Client: The target is a DUF904 domain-containing protein from Actinomycetota, possibly just one domain of it: MKIISKAELSSLKTQVESLLAALIEINDQSSSEDEINASNRNLLETERHLRGALRELEHLSKGL

The starting minibinder is: SPRVRRHFILMLDHVEQVLEAGGEPLETVAGDAIDVIESMAKADPGKKAELDKVKAKAQKAGSKEALKEVLRQARTIAKHIQ

A model of the two together, with the target as the first chain:
């Protein structure tokens, strides 16, 4: 099995962090006045998964 | 800021909806709650002590009911994030 290097892992974490920051900004701006719609739910679900991906990458970092 | 408060409340409500749907392991949803709580503490360091207590409850939650209480407590704090 290929072993990921610390540099490769750091690069992946940075890219996920950037995607998450961009999504949070979109979600902040699309927090409409008072209602959640289906698109908001999909974006919130995407945010949940990006945070989960970052958590898994952090666990992997600790294993190296 | 009102946008930051609203965002965290929406995320916590969404995590609760995921919990209620029952399609994810309890441990996964607990991790989701903890992730939001940690982001809240970064956004408002003055709330970190309170949020650390709620995080500890999430880490020990052994039931859907316990996680719902964690989410309720987190929402109460989120309403006052600067």
């Amino acid at each position: 099995m290929k072993i990921i290097s610390k540099a490769e892992l750091s690069s992946l974490k940075t890219q996920v962090e950037s995607l998450l920051a961009a999504l949070i900004e979109i979600n902040d701006q699309s927090s409409s006045e008072d209602e959640i719609n289906a698109s908001n739910r999909n974006l919130l679900e995407t945010e949940r998964h990006l945070r989960g991906a970052l958590r898994e990458l952090e666990h992997l970092s600790k294993g190296l | 800021s009102p946008r930051v408060r609203r965002h965290f409340i929406l995320m916590l409500d969404h995590v609760e909806q995921v919990l209620e749907a029952g399609g994810e392991p309890l441990e996964t949803v607990a991790g989701d709650a903890i992730d939001v709580i940690e982001s809240m503490a970064k956004a408002d360091p003055g709330k970190k002590a309170e949020l650390d207590k709620v995080k500890a409850k999430a880490q020990k939650a052994g039931s859907k009911e316990a996680l719902k209480e964690v989410l309720r407590q987190a929402r109460t704090i989120a309403k006052h994030i600067q």

Where do they meet?

Consultant: Mostly along a target helix carrying L44, acidic E45 and E47, and basic R48, R51 and R55. The binder's first helix lies against it and reaches target I24, D28 and S31, while its second helix faces the arginines. All structures and binding effects here are computed, and only experiments could confirm them.

Client: With the start as our incumbent, the design to beat, what does V18R do?

Consultant: V18, in the first helix, rests against target R48. The edit is a large predicted loss. No reliable pose emerges, plausibly because a long, positive side chain crowds and repels that arginine.

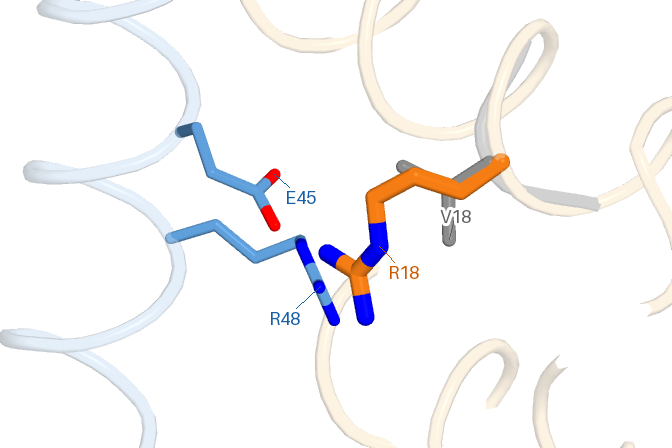
V18R overlaid on the incumbent's pose near target E45 and R48, with the old side chain gray, the new one orange and target residues blue. In every panel, a dashed line is a polar contact in that particular model; the description keeps to bonds found in a majority of the models.

Client: What about F8V with Q17E?

Consultant: Both lie in the first helix, where F8 has no lasting target contact and Q17 grazes target R41. The pair is a predicted gain and becomes the incumbent. E17 forms a salt bridge with R41 and leans on target I36, although binder S39 loses its hydrogen bond to target R51. V8 stays out of contact. The new charge pair is the likeliest cause, but this candidate cannot separate the edits.

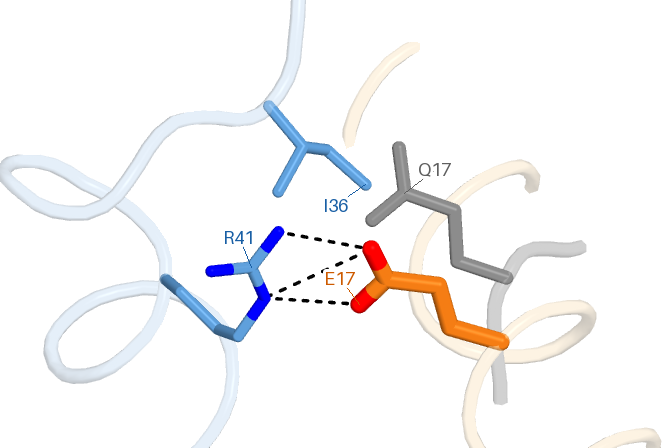
Q17E beside target I36 and R41.

Client: And H14N on that background?

Consultant: H14, in the first helix, lies against target L44 and E45 and hydrogen-bonds to the latter. This edit is expected to hurt. Asparagine hydrogen-bonds to target E45 and R48 but gives up the packing, suggesting that polar contacts cannot replace the ring's surface.

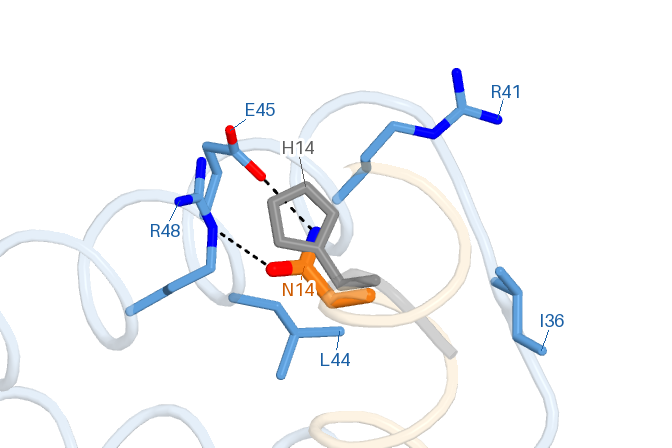
H14N among target I36, R41, L44, E45 and R48.

Client: Suppose H14D comes with E24P?

Consultant: That replaces the same histidine and the binder loop's salt bridge to target R48. The candidate is predicted to be very harmful, and its placement is uncertain. Aspartate may repel target E45, while proline removes a charge and constrains the loop; either could be responsible.

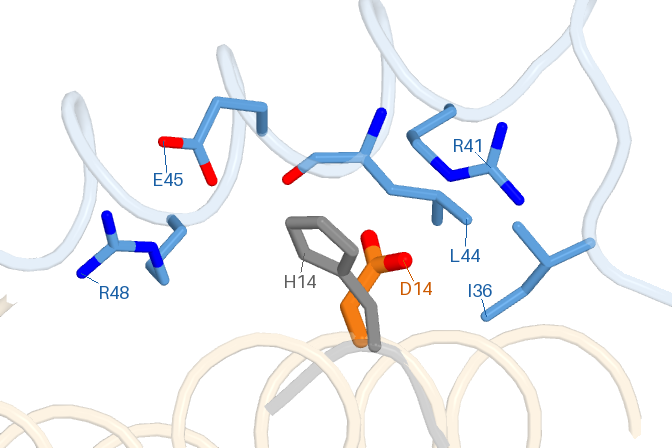
H14D overlaid on the incumbent's pose near target L44, E45 and R48.

Client: How does E17T fare?

Consultant: E17 touches target I36 and pairs with R41. Threonine brings a predicted loss. It keeps neither contact, probably because it is short and uncharged.

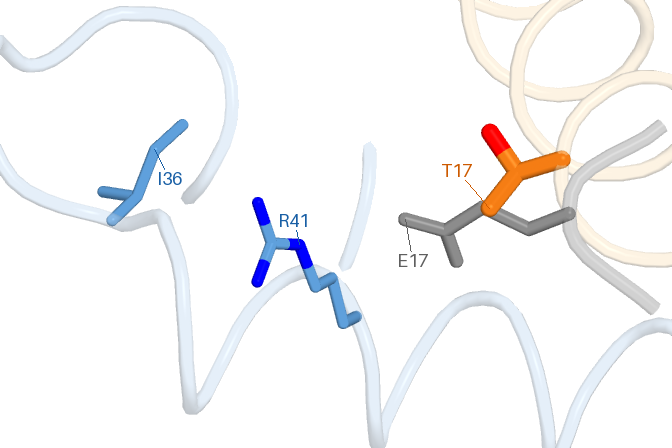
E17T with target I36 and R41.

Client: And E17P together with G31K?

Consultant: Besides that glutamate, this changes second-helix G31, whose backbone hydrogen-bonds to target R55. The pair is expected to hurt badly. P17 makes no stable target contact, and K31 lies against R55. Proline may distort the helix, and lysine brings positive charge toward an arginine, but their shares are unknown.

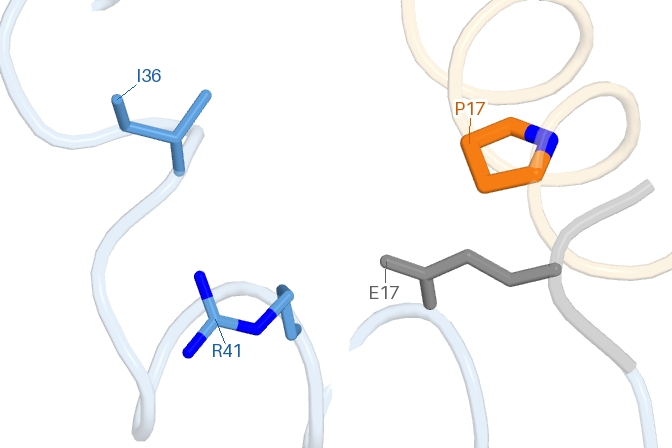
E17P near target I36 and R41.

Client: What happens with R6N?

Consultant: In the incumbent, first-helix R6 forms a salt bridge with D34 in the target's loop. The edit is predicted to be harmful. Asparagine only brushes target S31, apparently lacking the reach and charge this acidic loop favors.

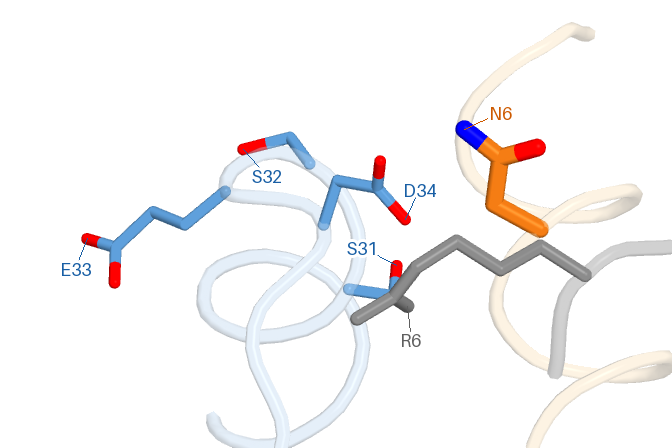
R6N beside target S31, S32, E33 and D34.

Client: What of R3K plus H7L?

Consultant: Early in the first helix, R3 packs and pairs with target D28, and H7 hydrogen-bonds to target E47. Together the edits give a large predicted loss. K3 keeps the salt bridge, while L7 settles against target I24 and D28 and cannot bond to E47. That missing bond is a suspect, though this candidate alone cannot assign blame.

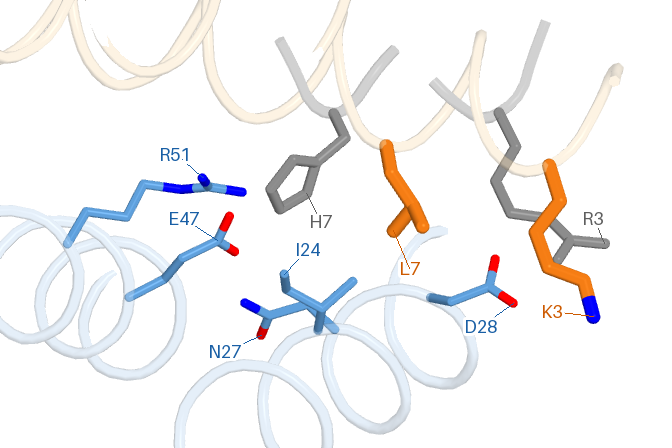
H7L and R3K with target I24, N27, D28, E47 and R51.

Client: How about E24Q?

Consultant: E24 reaches from the binder's loop to pair with target R48. Neutralizing it is expected to hurt. Glutamine is similar in size yet hardly meets R48, so the charge probably holds that contact together.

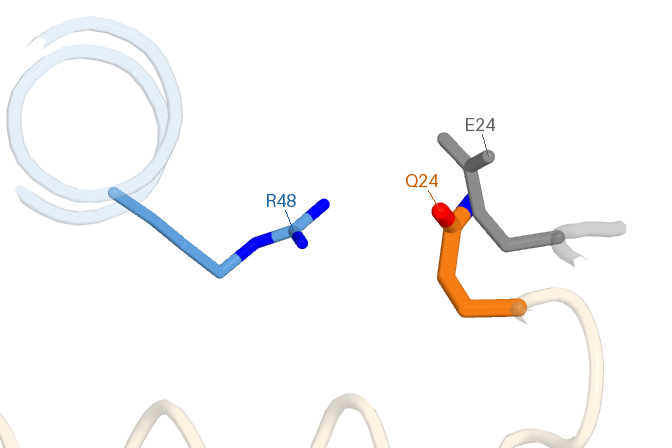
E24Q next to target R48.

Client: And R3E with E17Q?

Consultant: R3 and E17 form salt bridges with target D28 and R41, respectively. This candidate is a predicted loss. E3 merely skims D28, and Q17 has no steady partner. Two charge pairs vanish at once, and either may matter.

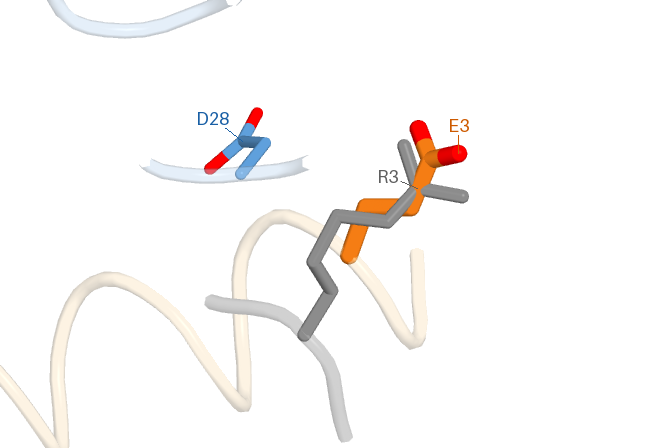
R3E beside target D28.

Client: What does D32Q do?

Consultant: D32, in the second helix, bridges target R48 and R55. The predicted loss is large. Glutamine still touches R48 and hydrogen-bonds to it, but both salt bridges disappear, suggesting that these arginines need a negative charge between them.

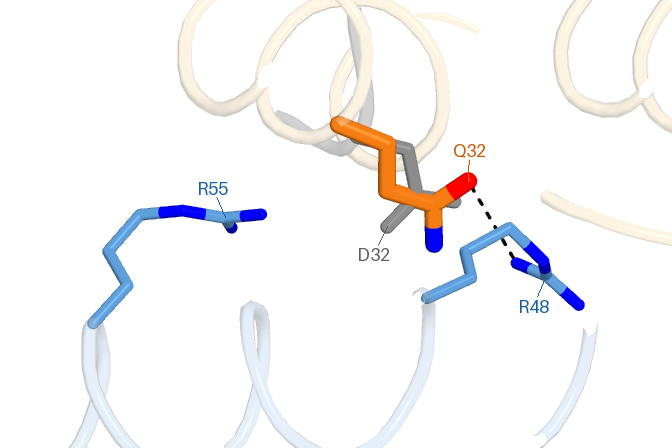
D32Q with target R48 and R55.

Client: And L10E?

Consultant: First-helix L10 nestles against target E35, I36 and L44. Glutamate there is predicted to be harmful. Only the L44 contact remains, likely because a carboxylate suits neither the hydrophobic side chains nor the nearby acidic loop.

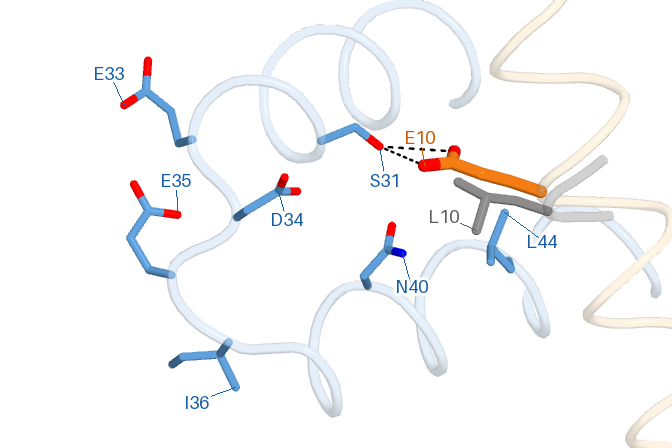
L10E amid target residues including D34, E35, I36 and L44.

Client: How does E17D compare?

Consultant: E17 supplies both packing against target I36 and the bridge to R41. Shortening it is expected to hurt. Aspartate keeps the bridge but loses I36, so length seems to count alongside charge, consistent with the threonine result.

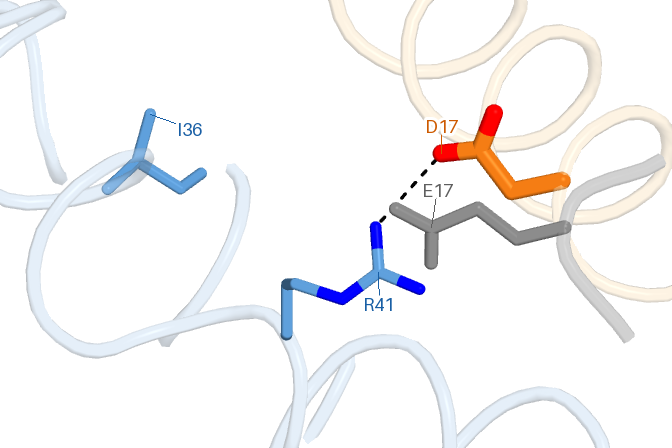
E17D alongside target I36 and R41.

Client: What about R6Y?

Consultant: This removes the arginine paired with target D34, and the result is a predicted loss. Tyrosine lies against target S31 and E33 instead. As with asparagine, binder L10 loses target E35 and binder E17 loses target I36, so the arginine may help seat the helix along the loop.

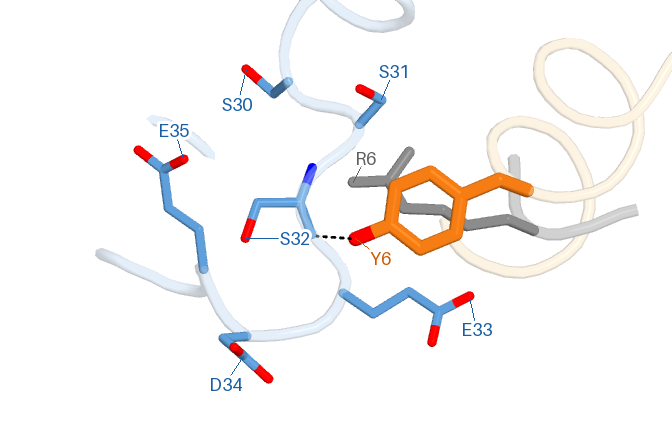
R6Y along target residues S30 through E35.

Client: And R3K by itself?

Consultant: R3 rests on target D28 and forms a salt bridge with it. The edit is predicted to be harmless but no improvement, so the incumbent stays. Lysine keeps the packing without the bridge, which appears dispensable. That points to H7L as the main problem in the earlier pair.

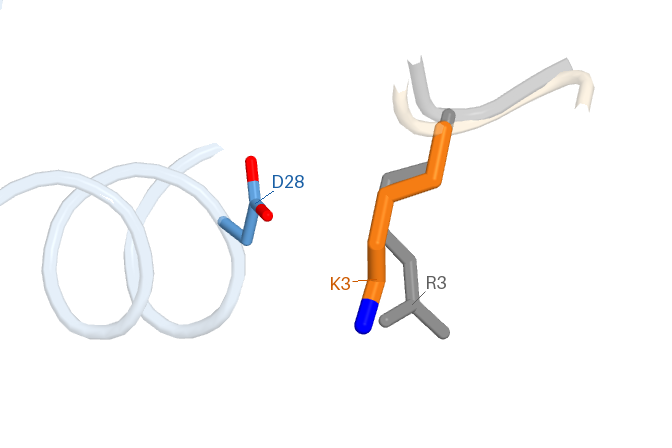
R3K next to target D28.

Client: What comes of D35W?

Consultant: Second-helix D35 contacts target R51 and R55, with a salt bridge to the latter. Tryptophan is predicted to be harmful. It lies against target E47 and R51, but the bridge goes, as does the bond from binder G31 to R55. Added bulk seems a poor trade for that polar network.

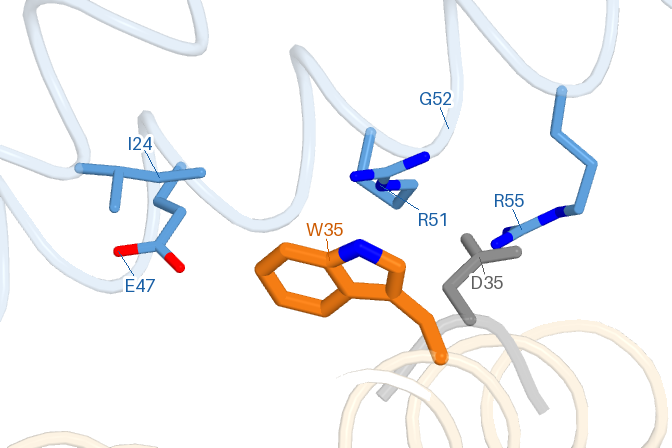
D35W among target I24, E47, R51, G52 and R55.

Client: And M11R?

Consultant: M11, in the first helix, sits against target L44, E47 and R48. The edit is predicted to be helpful, and this candidate becomes the incumbent. R11 contacts target E47 and R51 and forms a salt bridge with E47. That pairing presumably outweighs the lost methionine packing and the nearby positive charge of R51.

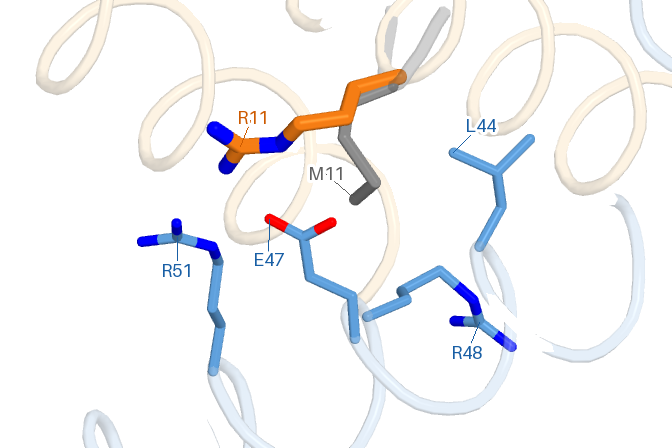
M11R with target L44, E47, R48 and R51.

Client: Which design is best overall?

Consultant: The one carrying F8V, M11R and Q17E, a large predicted gain over the start, with a confidently modelled interface: SPRVRRHVILRLDHVEEVLEAGGEPLETVAGDAIDVIESMAKADPGKKAELDKVKAKAQKAGSKEALKEVLRQARTIAKHIQ

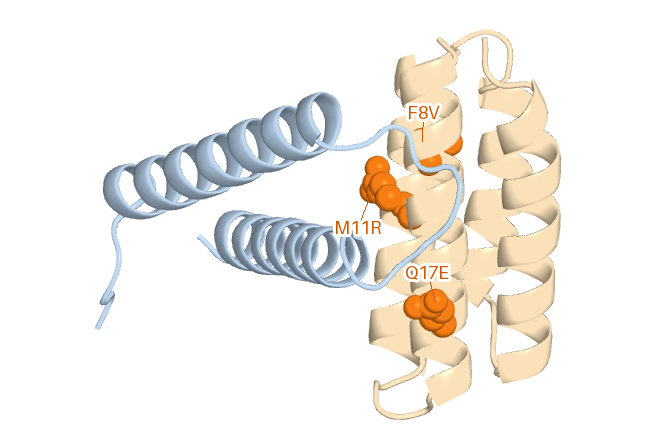
The final complex, with the target pale blue, the binder pale orange and the side chains changed by F8V, M11R and Q17E as orange spheres.

Client: So what does this target want from a binder?

Consultant: The predictions favor matched charges around a small hydrophobic patch. Binder acids E24, D32 and D35 meet target R48 and R55, with D32 especially sensitive. Position 17 suits glutamate, long enough to reach both target I36 and R41. Arginines at binder positions 6 and 11 suit the target's acidic loop and E47, while position 3 accepts arginine or lysine.

For packing, the predictions favor binder L10 against target I36 and L44, compact V18 against target R48, and H14 against target L44 and E45. Binder H7 probably matters for its hydrogen bond to target E47. They argue against neutralizing the interface acids, putting arginine at 18 or an acid at 10, and trading the charges at 6 or 35 for aromatic bulk. Prolines at 17 and 24 also look risky, though each appears only alongside another edit.